Designing a minibinder for an XkdX family protein

This site on an XkdX family protein mixes aromatic rings and cysteines with charged side chains and exposed backbone. A binder must cover the greasy parts without taking water from the polar groups and leaving them unpaired.

Target sequence: MDWFKCINNCFKWGCYTPDDVRKFVGYEKITAEQFKEITGEDFATPSEGTSGTTDGSIGSEQVN

Starting binder, 83 residues: SYEELLRLLSQLPDEVREVVVQYIELVKELKKEHPEEVTDERIKQPVDRLSRRIRAIVKEQGLSPALARRIKRELKKVALNLS

Here is the predicted structure of the unmutated complex.
Amino acid sequence: MDWFKCINNCFKWGCYTPDDVRKFVGYEKITAEQFKEITGEDFATPSEGTSGTTDGSIGSEQVN
Amino acid sequence: SYEELLRLLSQLPDEVREVVVQYIELVKELKKEHPEEVTDERIKQPVDRLSRRIRAIVKEQGLSPALARRIKRELKKVALNLS
Repeated sequence: MDWFKCINNCFKWGCYTPDDVRKFVGYEKITAEQFKEITGEDFATPSEGTSGTTDGSIGSEQVN
Repeated sequence: SYEELLRLLSQLPDEVREVVVQYIELVKELKKEHPEEVTDERIKQPVDRLSRRIRAIVKEQGLSPALARRIKRELKKVALNLS
């Protein structure tokens, strides 16, 4: 199975959220680089532990 | 019911059928390695989100809302049968 292709399509269509896609990185079906390619978000940006103002730029780079 | 789902999707652009098939295949493969991710609760939201997107496409194509309700019903049946 082509995990990247299928996960990407599911995300583009709204079936998966970024949190859903993040699980597949943990299962090693896709890489963190592929995660960013799919979701547009940096995999190293923890959505639960850090606000977007810790040392982040004021811009559009990371907000979740 | 999977055959009925595919018949209903044939009225829409091929890319809609592709994403539905890809989601179902992804869940089947996921169940083999990570069955804890394949439960009714974890399938319901992705299915609902995909169904809403398909309904918007049905409307955009000028097709009957009944088609969208029928697709949602059949998609839910197929997906929940995998869990």

The binder's second and third helices, with the loop between them, face the target. None of these designs has been made or tested, so all structures and binding effects are predictions. Each round mutates the current lead, the best binder so far, and is judged against it.

Round 1 makes H34→M in the loop, where histidine rests on the target's Y27. The prediction flags little or no change in affinity, so the starting design remains the lead. Methionine also lies against Y27, suggesting that this contact does not require histidine.

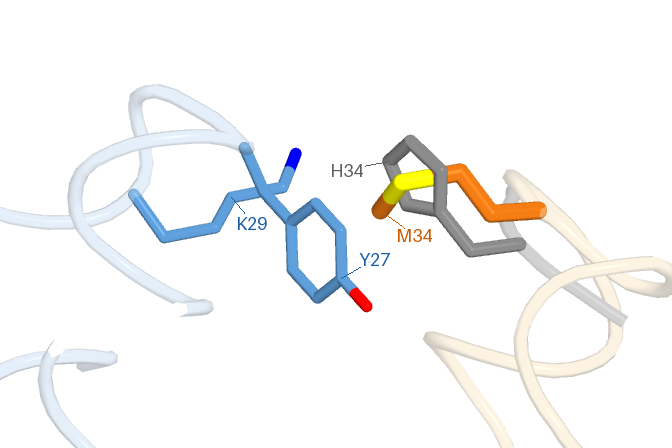
H34→M near target Y27 and K29, with the old side chain gray, the new one orange and target residues blue. In every panel, a dashed line is a polar contact in that particular model; some don't hold up in repeat predictions, and the text doesn't count them.

Round 2 makes V16→H/E36→Y. The valine, in helix 2, touches target W13, while the loop glutamate only grazes target Y27. The pair is predicted to weaken binding and is dropped. Histidine still meets W13, and tyrosine finds no lasting partner. A polar ring may suit W13 less well than valine does, but neither mutation can be blamed alone.

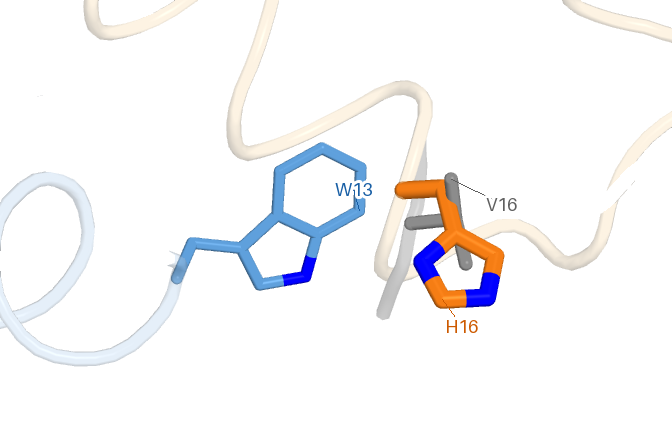
V16→H beside target W13.

Round 3 makes P46→Q in helix 3, where proline contacts target C15 and Y16. Our model suggests enhanced recognition, and this becomes the current lead. Glutamine keeps the Y16 contact, and binder R42 gains a salt bridge to target D20, although binder E37 loses its polar links. Proline lacks a backbone NH, so replacing it may let the helix settle better.

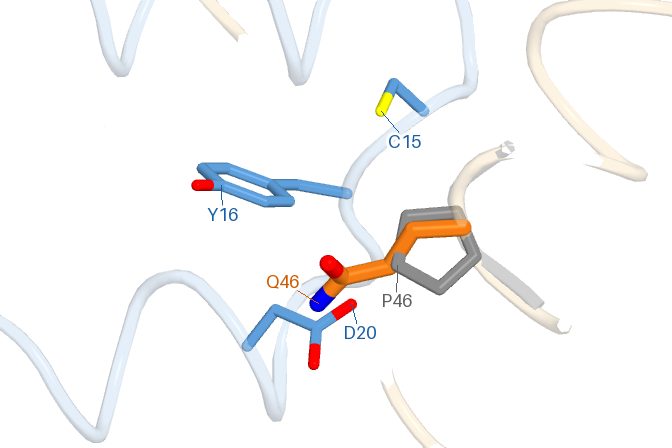
P46→Q with target C15, Y16 and D20.

Round 4 makes V19→A in helix 2, where valine sits against target N9, C10 and W13. Computed binding is much weaker, so valine stays. Alanine reaches only W13, and the loss of two methyl groups probably leaves a gap in the interface.

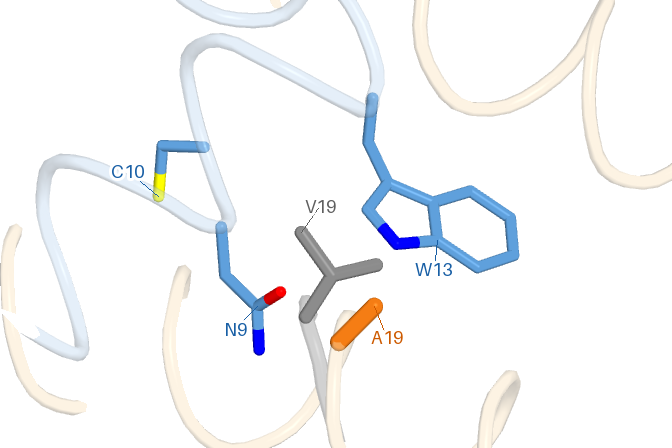
V19→A with target N9, C10 and W13.

Round 5 makes H34→F, returning to the loop histidine on target Y27. With this mutation the predicted verdict is improvement, and it joins the lead. Phenylalanine keeps that contact, and binder E37 regains its hydrogen bond to Y27. Since methionine makes little difference, albeit in an earlier lead, the benefit may come from a flat nonpolar ring more than from greasiness alone.

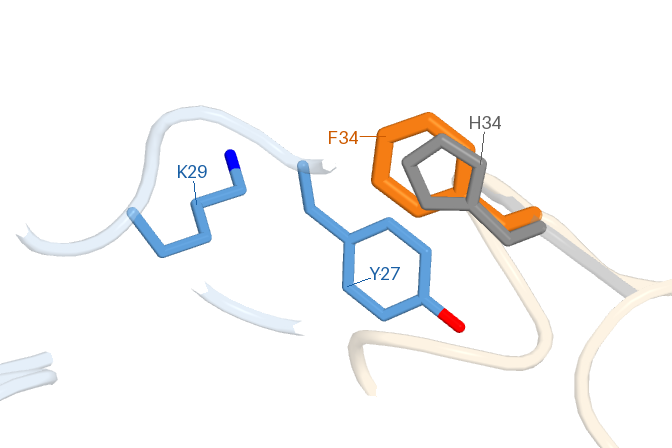
H34→F near target Y27 and K29.

Round 6 makes E25→W in helix 2, where glutamate just brushes target M1. With tryptophan present, the binder's hold is expected to tighten, and the mutation is kept. The indole spreads over target M1, D2, W3 and C6, while binder L26 and E29 let go of M1. The gain likely comes from covering more of the target's N-terminal surface.

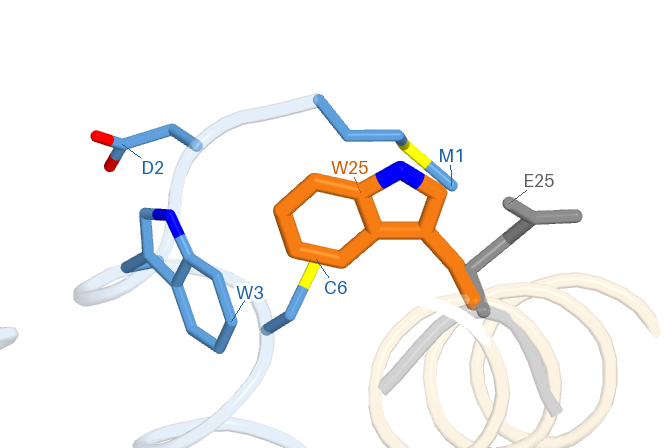
E25→W with target M1, D2, W3 and C6.

Round 7 makes R53→M in helix 3. The arginine lies along target W13 and hydrogen-bonds to the backbone of target K12 and W13. The prediction flags a loss of affinity, and the lead stands. Methionine preserves the packing on W13, but its side chain cannot donate hydrogen bonds, which probably explains the cost.

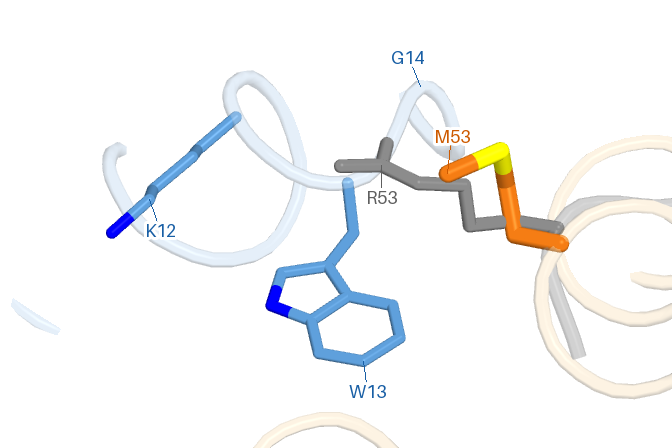
R53→M with target K12, W13 and G14.

Round 8 makes E37→V in the loop, where glutamate both touches and hydrogen-bonds to target Y27. This weakens modelled binding and is set aside. Valine still touches Y27 without the hydrogen bond, and binder R53 loses its bond to the target's W13 backbone. The tyrosine seems to favor a polar partner here.

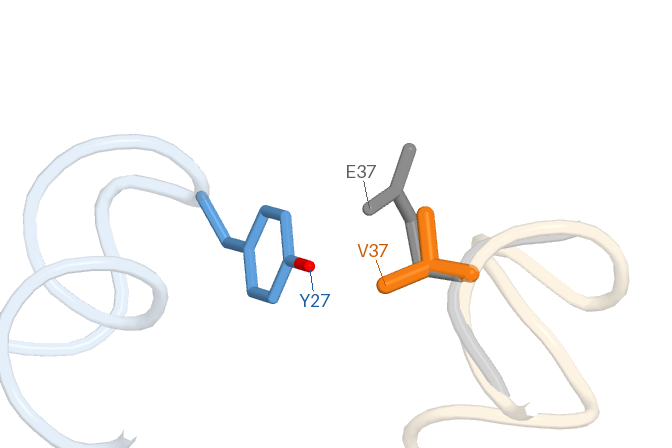
E37→V beside target Y27.

Round 9 makes E33→W in helix 2, where glutamate forms a salt bridge with target K29. Our model suggests that this hinders recognition, so glutamate remains. Tryptophan only skims target W3, though binder F34 now reaches K29. A charge pair has apparently been traded for too little packing.

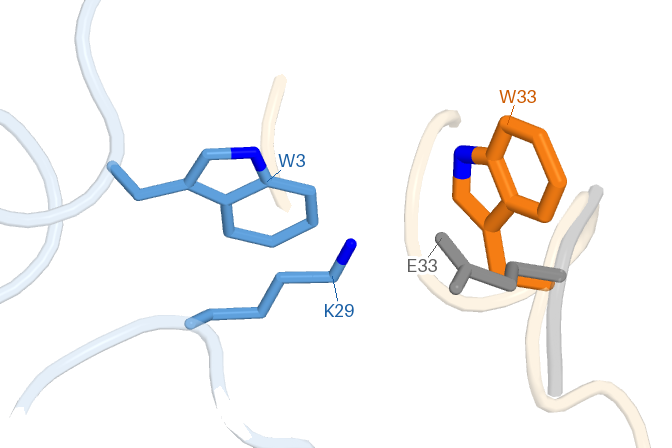
E33→W near target W3 and K29.

Round 10 makes V19→F, again at the valine that meets target N9, C10 and W13. The calculation gives far weaker binding, and the lead is unchanged. Phenylalanine keeps N9 and W13 but loses C10, while binder Y23 and L26 part from target Y16 and F24, respectively. The ring may wedge the surfaces apart. Taken with alanine, this points to a space sized for valine.

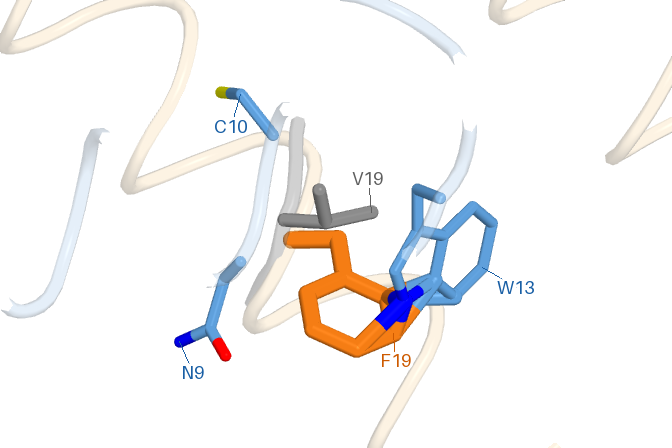
V19→F with target N9, C10 and W13.

Round 11 makes R53→I, replacing the arginine that rests on target W13 and bonds to the target backbone at K12 and W13. The predicted verdict is impaired binding, so arginine is retained. Isoleucine touches target W13 and G14 but makes neither bond. As with methionine, nonpolar contact seems a poor substitute for satisfying the backbone carbonyls.

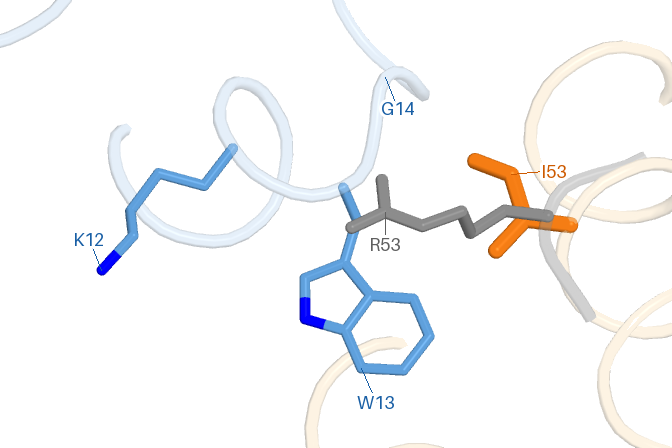
R53→I with target K12, W13 and G14.

Round 12 makes R49→Q in helix 3. This arginine touches the target's T17, hydrogen-bonds to its C15 backbone and pairs with its D20. With glutamine in place, the hold is expected to loosen sharply, and the mutation is discarded. Glutamine contacts only target G14, and binder Y23 loses target C15 and Y16. Arginine's reach and charge probably secure the neighboring packing too.

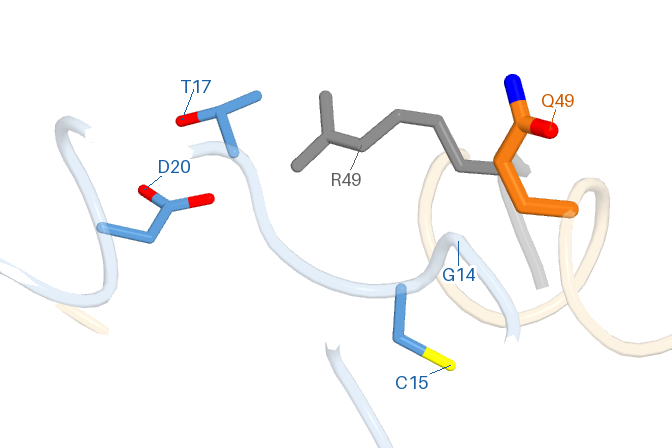
R49→Q with target G14, C15, T17 and D20.

Round 13 makes E29→F in helix 2, where glutamate leans on target W3. The prediction flags a large affinity loss, so the lead keeps glutamate. Phenylalanine also meets W3, and binder R49 adds a hydrogen bond to the target's G14 backbone. The contacts do not explain this result.

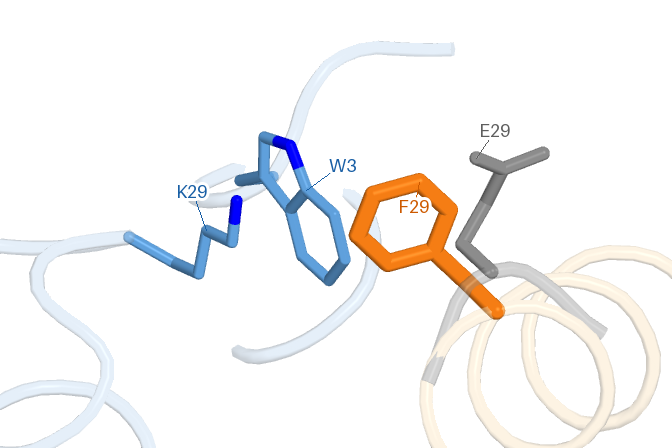
E29→F near target W3 and K29.

Round 14 makes L50→Y in helix 3, where leucine nestles against target W13 and C15. This greatly weakens predicted binding and is not kept. Tyrosine retains both partners and some contacts form elsewhere, but binder E15 and V16 leave W13, and binder V19 leaves target N9. The larger side chain may crowd helix 2 out of position.

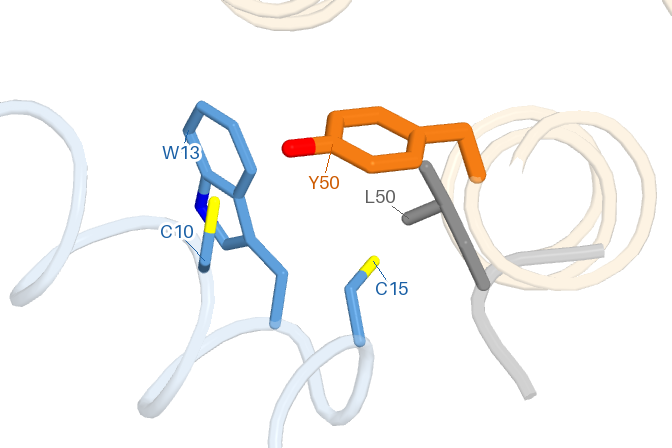
L50→Y with target C10, W13 and C15.

Round 15 makes W25→F, where the binder's tryptophan covers target M1, D2, W3 and C6. Our model suggests poorer recognition, so tryptophan stays. Phenylalanine reaches only M1, which supports the idea that the breadth of the indole matters.

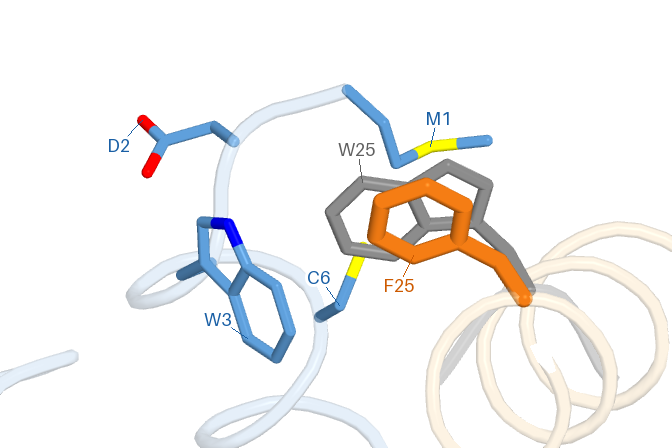
W25→F with target M1, D2, W3 and C6.

Round 16 makes E3→Y/L82→A, in helix 1 and the binder's C-terminal tail, where neither residue has a stable contact with the target. Computed binding is tighter, and both mutations enter the lead. The new residues do not engage the target either, so contacts offer no explanation, and the two effects cannot be separated.

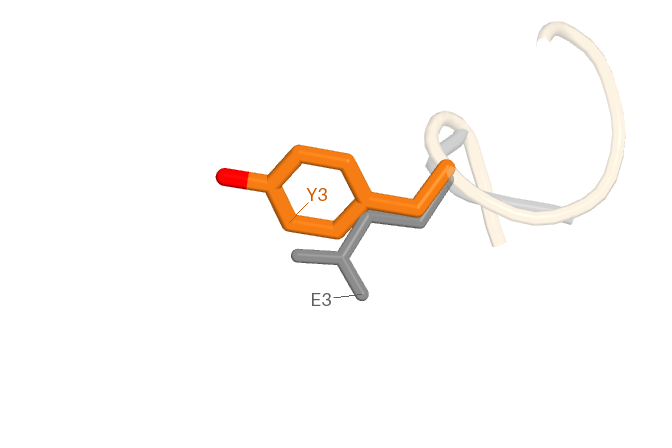
E3→Y, with no target residue near enough to draw.

The best design carries E3→Y/E25→W/H34→F/P46→Q/L82→A. It is predicted to bind far better than the start, and its interface is modelled with confidence.

Final sequence: SYYELLRLLSQLPDEVREVVVQYIWLVKELKKEFPEEVTDERIKQQVDRLSRRIRAIVKEQGLSPALARRIKRELKKVALNAS

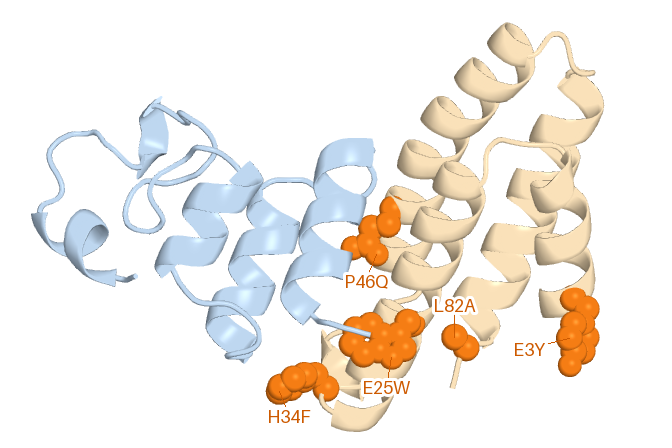
The final complex, with the target pale blue, the binder pale orange and side chains that differ from the start as orange spheres.

The predictions favor a closely fitted nonpolar center. Binder V16, V19, L50 and I57 surround target W13, while binder Y23 and L26 cover the target's cysteines and Y16. Toward the edges, they favor tryptophan at binder position 25 over the target's N-terminus, phenylalanine at 34 against target Y27, and glutamine over proline at 46, which in the final model also hydrogen-bonds to target D20.

They also favor keeping the binder's polar anchors: arginines at 49 and 53 for the target backbone, with the former paired to target D20, and glutamates at 33 and 37 for target K29 and Y27. The changes to avoid, on this evidence, are trading away those anchors, shrinking or enlarging binder V19, and placing phenylalanine at 29 or tyrosine at 50.